# Shaping a minibinder against a bacterial RNase P protein

The target was the protein component of ribonuclease P from Brachybacterium, part of the enzyme that matures transfer RNA. The site comprised several β-strands with their neighbouring helices and loops.

Target sequence: MAGSTWSRHRLRSSDDFSAVTRGGVRSARSHVVVHLALLEQGDDAPRVGFVVSKKVGNSVIRHRVARRFREIVRHHLAEFPTGSTAVLRALPGIEQIPFTDLEDEVLGALGTATRKLEKRRAAASSAS

Starting binder, 63 residues: QFEFTITSDSPKEMQEELKEQLLDEHRNNGLSKEEALRLMMQFAVMFGGFEEFDFDEFEKELQ

Predicted complex (target, then binder):
Amino acid sequence: MAGSTWSRHRLRSSDDFSAVTRGGVRSARSHVVVHLALLEQGDDAPRVGFVVSKKVGNSVIRHRVARRFREIVRHHLAEFPTGSTAVLRALPGIEQIPFTDLEDEVLGALGTATRKLEKRRAAASSAS
Amino acid sequence: QFEFTITSDSPKEMQEELKEQLLDEHRNNGLSKEEALRLMMQFAVMFGGFEEFDFDEFEKELQ
Repeated sequence: MAGSTWSRHRLRSSDDFSAVTRGGVRSARSHVVVHLALLEQGDDAPRVGFVVSKKVGNSVIRHRVARRFREIVRHHLAEFPTGSTAVLRALPGIEQIPFTDLEDEVLGALGTATRKLEKRRAAASSAS
Repeated sequence: QFEFTITSDSPKEMQEELKEQLLDEHRNNGLSKEEALRLMMQFAVMFGGFEEFDFDEFEKELQ
């Protein structure tokens, strides 16, 4: 019975929920938002989700965008922190830019998000 | 390795779509109950409407 006592009554206040979710950061570019959180320590593979809503386009467009996201993630998986959870959210207009521009946006946003997490971790270990 | 795609437009539909995918991952691919709850909480905040999602019902479906 180790470790997973999910104490839901301790998470009922909005301040408690904010504390749980503050483990994540976000970084936005013109056509993508990257959310990044560390859920577990260790060497777990990153977990990645894609949000491509109907505001982005029709079914054909949305599948193409998701495929481009998958390709970017596959090519750059090592740049995602181990044990992290990431979400790539598409913004309107994303279907109109070249793949290399989208790749630059994703990697730039991921880099910024990663630096925010590093800053948070460094502050936690040196001060409190 | 774990991945999901959300295409719905409303926060409620997005949350239901994610719930269905997390249940499938739990039942078929070894996603733990704790991880499923944590992922749902994180993503509900990202999609909005966190207060409206019934985490008690979701937890029951995870067994």

All structures and outcomes here were computed, and none was tested in the laboratory. In each trial, a script mutated the working design, the best binder so far, and the variant was compared with it.

## Trial 1: T7K + D9Q + F50K

These binder loop residues had no assignable contacts, because the starting design could not be placed reliably on the target. The mutations were predicted to be deleterious. The variant also lacked a dependable pose, leaving the cause unclear.

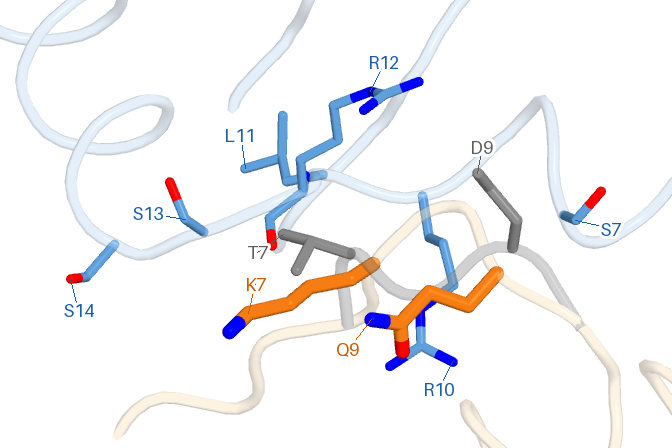
T7K and D9Q near target R10, L11 and R12, with the old binder overlaid on the new pose (old side chains gray, new ones orange, target residues blue). These views use one predicted model apiece and draw its polar contacts as dashes; the text goes by what most predictions agree on, which may be fewer bonds.

## Trial 2: T7D + F47D

Aspartate replaced two loop residues with no known partners. The variant scored below the working design, and its placement remained too uncertain to explain why.

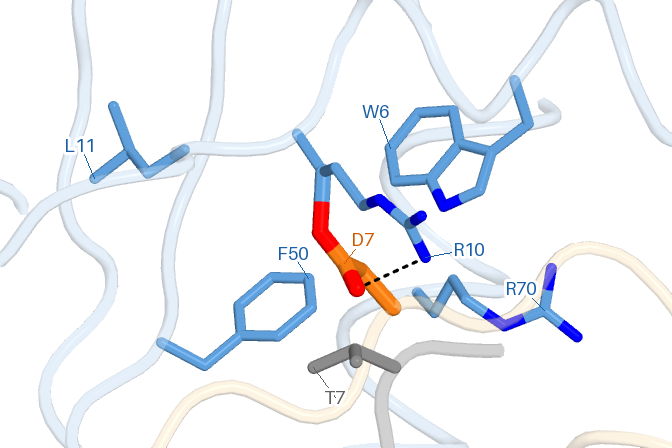
T7D near target W6, R10 and R70, with the old binder overlaid on the new pose.

## Trial 3: E3A + M41F

Neither E3, in the binder's strand, nor M41, in its second helix, had established contacts. The pair was predicted to be neutral, and no clear pose emerged.

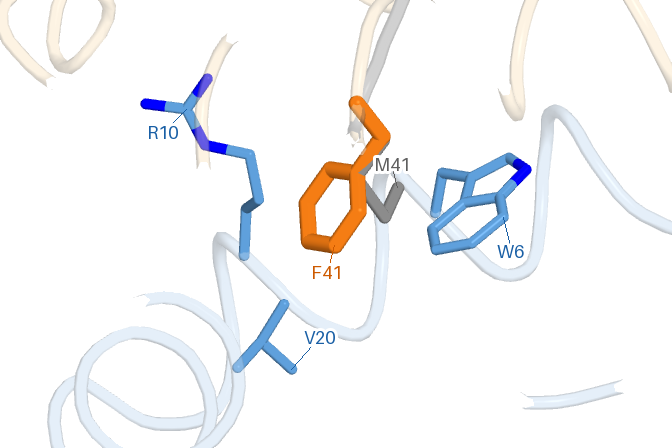
M41F near target W6, R10 and V20, with the old binder overlaid on the new pose.

## Trial 4: T7Y + V45E + D56E

These positions, in a loop and the second and third helices, had no defined partners. The variant came out about level and was not kept. It did adopt a pose: Y7 lay against target V52, R62 and H63 and made a backbone hydrogen bond with K54, while E45 touched target T21.

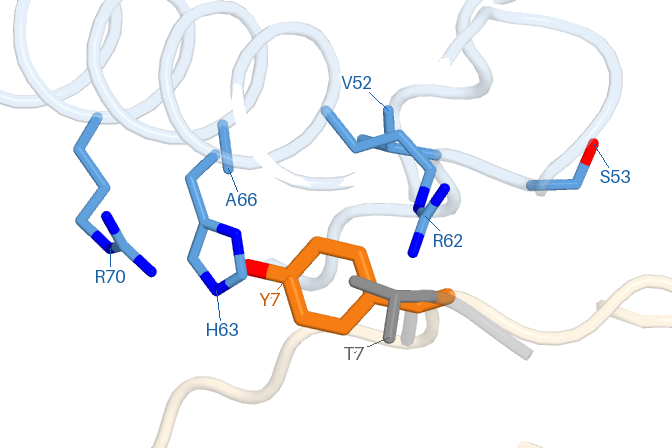
T7Y among target V52, R62 and H63.

## Trial 5: I6E + F47W

Strand residue I6 became acidic and loop residue F47 grew larger, neither having known contacts. The change was expected to hurt, though no reliable pose was available to suggest a reason.

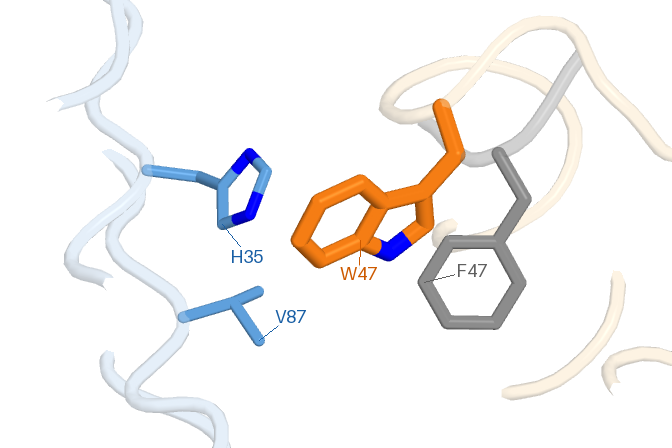
F47W near target H35 and V87, with the old binder overlaid on the new pose.

## Trial 6: M14Q + F43W

M14 and F43 lay in the first and second helices, without identifiable partners. The prediction was essentially unchanged, and the starting sequence remained the working design.

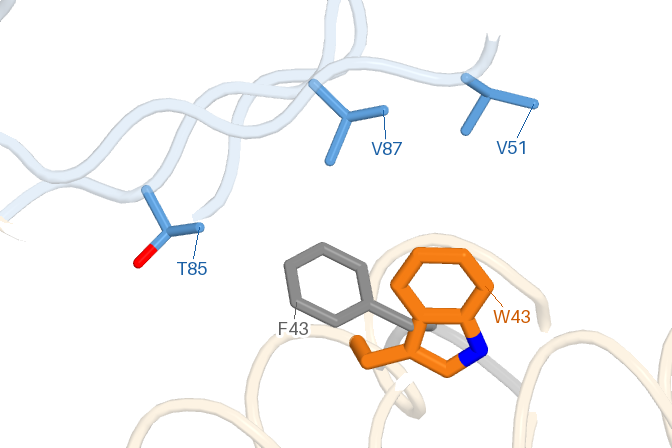
F43W near target V51, T85 and V87.

## Trial 7: S10T + L39T + V45M

Loop residue S10 and second-helix residues L39 and V45 had no defined contacts. The modelled interface improved greatly, and this variant became the working design.

In the resulting pose, M45 nestled against target V20, G23 and L39, T39 met target R47, and T10 made no lasting contact. Methionine's long, flexible side chain may have reached a nonpolar patch that valine could not, although no mutation was tested alone.

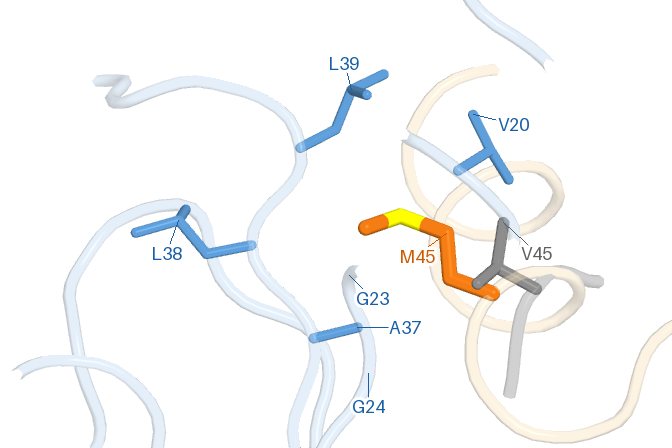
V45M near target V20, G23 and L39, with the old binder overlaid on the new pose.

## Trial 8: Q1R + M45G + M46L

Q1 grazed target A45, P46 and L77. M45 occupied its nonpolar patch, and M46 spanned target H35, L36, A37, T85, A86 and V87. The variant came out behind in the prediction.

R1 remained peripheral, G45 only brushed target T21, and L46 retained just V87. The pose shifted, costing binder F2 and F4 some packing. Shortening both methionines probably weakened an anchor for the second helix.

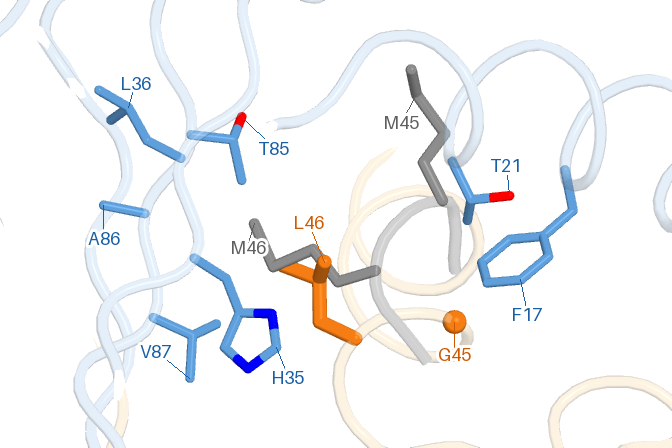
M46L and M45G near target T21, H35, T85 and V87.

## Trial 9: F4Y + F50M

F4 paired its backbone with target V48 and F50 and packed against V48, G49, T85 and V87. The binder's F50 touched target F17. The mutations were predicted to be deleterious.

Y4 kept only the G49 packing and the bond to target F50, while M50 had no stable partner. Other contacts were both gained and lost. Tyrosine's hydroxyl may have fitted poorly against the sheet, but losing the aromatic contact with F17 could also have mattered.

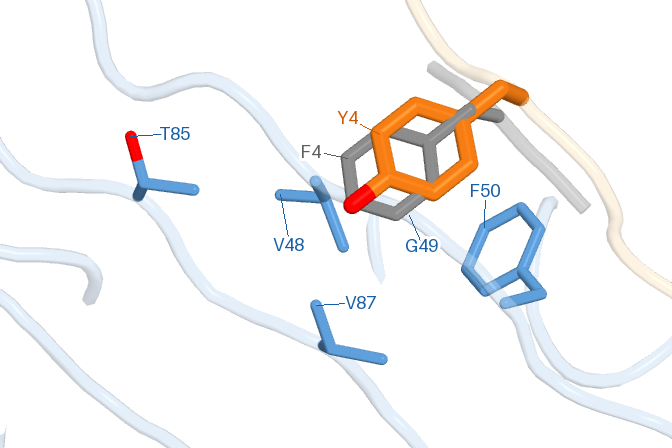
F4Y beside target V48, G49, F50, T85 and V87.

## Trial 10: Q42R + D56E + E59P

Q42 lay against target A37, L38 and L39, hydrogen-bonding to T85 and the backbones of L39 and G83. In the third helix, D56 had no steady partner and E59 skimmed target S4 and S7. The modelled interface deteriorated sharply.

No dependable pose remained. Arginine probably could not reproduce glutamine's compact hydrogen-bond network, and proline may also have disturbed the third helix.

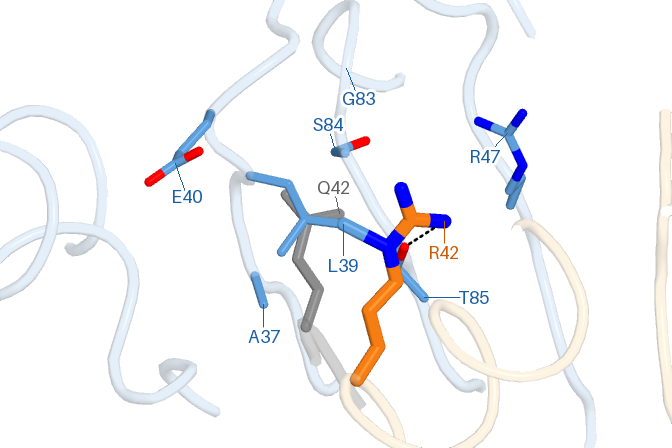
Q42R near target A37, L39, G83 and T85.

## Trial 11: I6Y + R38K + F55L

I6 packed against target V51 and made backbone bonds with F50 and V52. R38 formed salt bridges with target E40 and D44, while F55 had no persistent contact. The variant scored far below the working design and could no longer be placed reliably. Tyrosine may have crowded the paired strands, or lysine may have lacked arginine's reach and multiple hydrogen-bond donors.

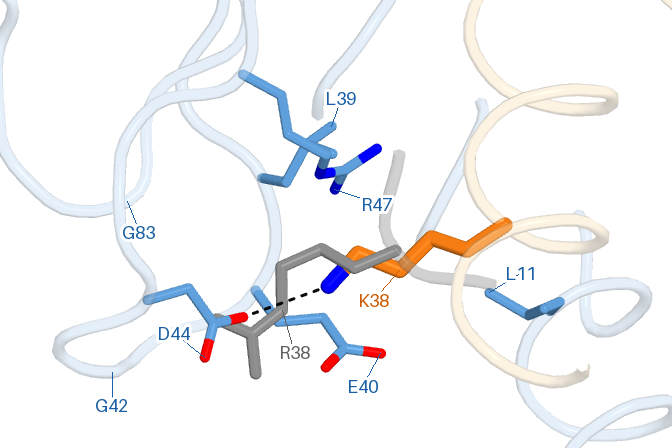
R38K near target E40, D44 and R47.

## Trial 12: L37A + M41R + F53M

L37 and M41 both rested on target W6, and M41 also touched L39. F53 had no steady partner. The mutations were expected to hurt.

A37 and M53 made no lasting contact, R41 only grazed target L39, and binder F4 lost its packing on target V48. Reduced nonpolar contact along the second helix was a plausible cause.

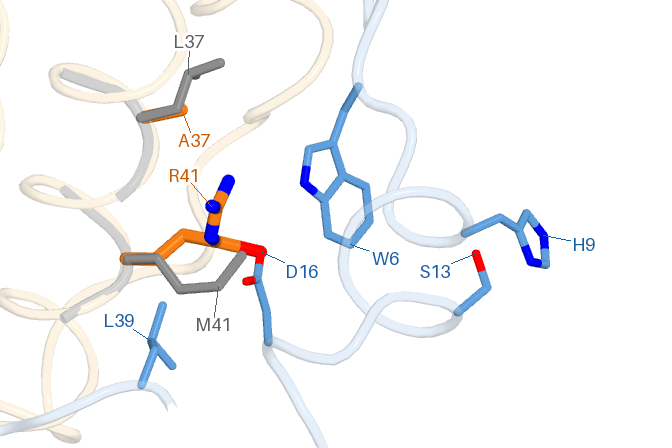
M41R and L37A near target W6 and L39.

## Trial 13: E35D + M46Q + E51Y

E35 formed a salt bridge with target R47 but sat near the like-charged D44. M46 covered the target sheet around A37 and V87, and E51 touched target F17. The variant came out far behind in the prediction, with no reliable pose. A polar amide on the largely nonpolar patch beneath position 46 was a likely liability, though its effect was not isolated.

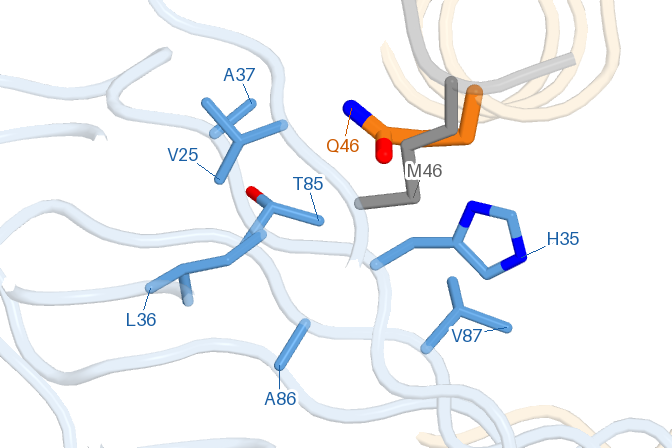
M46Q near target H35, A37, T85 and V87.

## Trial 14: M14A + L37R + Q42R

M14 touched target V51, L37 touched target W6, and Q42 held its hydrogen-bond network. The set was predicted to be strongly deleterious, and the pose became uncertain. This second setback involving Q42R suggested that glutamine mattered, although two nonpolar side chains were removed with it.

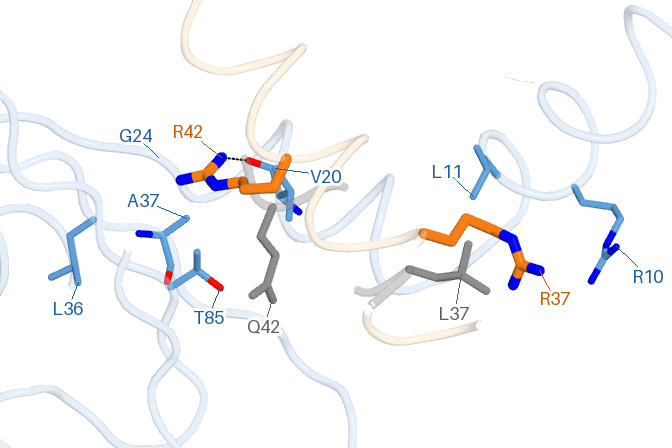
Q42R and L37R near target L11, V20, A37 and T85.

## Trial 15: E17Q + E35Y

E17, in the first helix, had no steady partner. E35 lay between target R47 and D44, attracted by one and repelled by the other. The variant came out far ahead in the prediction and became the working design.

Y35 packed against target D44 and R47 and hydrogen-bonded to the backbones of A45 and P46. Binder R38 lost its D44 salt bridge but gained bonds to the backbones of target E40 and G83. Since Q17 still made no stable contact, tyrosine was the likelier contributor, apparently relieving repulsion while adding packing and hydrogen bonds.

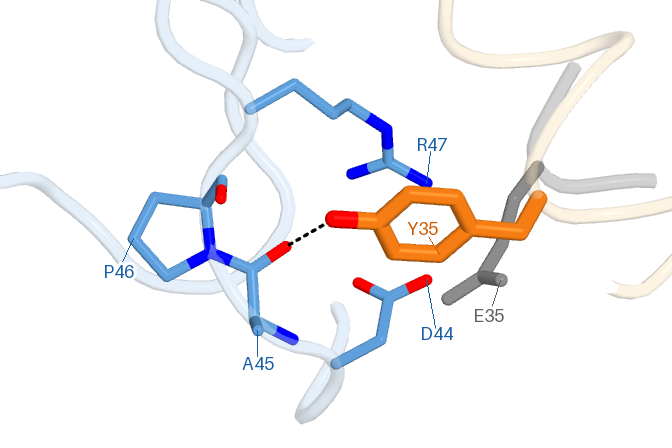
E35Y beside target D44, A45, P46 and R47.

## Trial 16: D9L + F47Y + F50R

D9 hydrogen-bonded to target S53 and formed salt bridges with K55 and R89. F47 rested on target H35 and V87, and the binder's F50 on target F17. The modelled interface deteriorated severely, leaving no trustworthy pose. Leucine could not complement the basic patch, and the more polar replacements for both phenylalanines may have added to the loss.

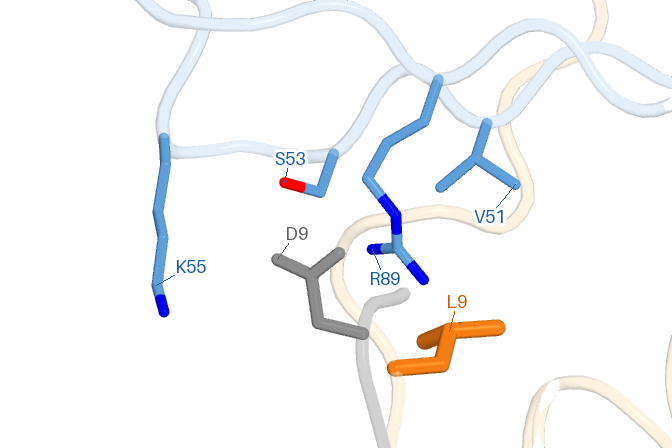
D9L near target S53, K55 and R89, with the variant overlaid on the earlier design's pose.

## Trial 17: Y35L + R38K + M45R

Y35 and R38 hydrogen-bonded to target loop backbones at A45, P46, E40 and G83. M45 contacted target V20, G23, A37 and L39, with a backbone bond to G24. The variant scored far below the working design.

L35 kept only target D44, K38 moved to target W6 and L39, and R45 turned to target F17. Binder F4 and Q42 also lost packing. Removing these hydrogen bonds while placing a charge at the nonpolar patch probably unseated the second helix.

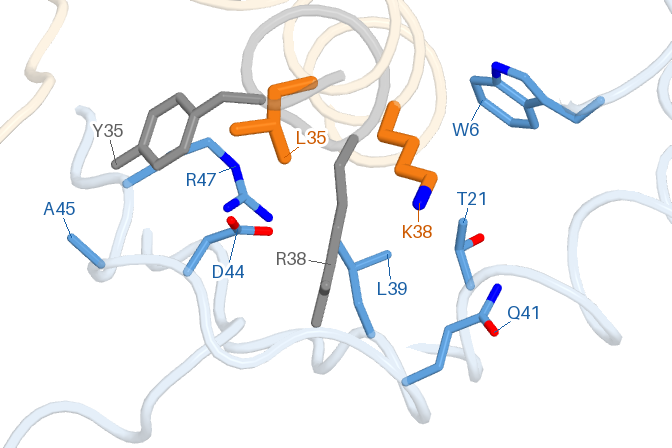
R38K and Y35L near target W6, L39, D44 and R47.

## What the target wants from a binder

The best design came from trial 15 and carried S10T + E17Q + E35Y + L39T + V45M. It scored far above the start, with a confidently predicted interface.

Final sequence: QFEFTITSDTPKEMQEQLKEQLLDEHRNNGLSKEYALRTMMQFAMMFGGFEEFDFDEFEKELQ

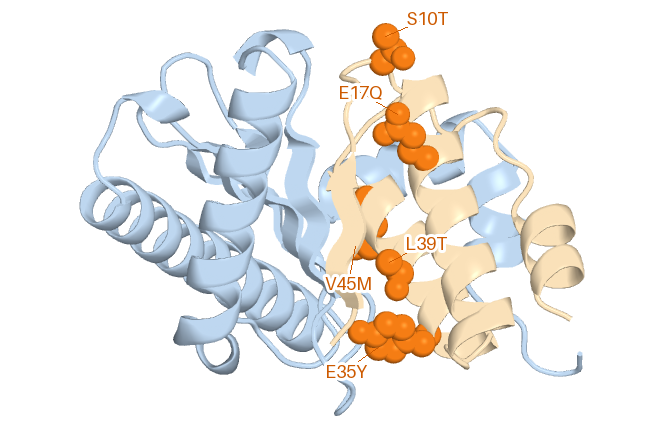
The final complex, with the target pale blue, the binder pale orange and side chains that differ from the start as orange spheres.

The predictions favored a binder strand paired with target V48, F50 and V52 through binder F2, F4 and I6, followed by an acidic D9 facing target K55 and R89. Along the second helix, they favored hydrogen-bonding side chains near the target's loops: Y35, R38, T39 and Q42. Flexible, nonpolar M41, M45 and M46 supplied packing, with binder F47 and F50 covering target V87 and F17, respectively.

Because mutations came in groups, individual preferences remained inferences. The predictions argued against shortening the methionines or making them polar, adding hydroxyls to F4 or F47, removing the charge of D9, and placing arginine at 42. Even lysine for R38 appeared only in variants that fared far worse, suggesting that side-chain shape mattered as well as charge.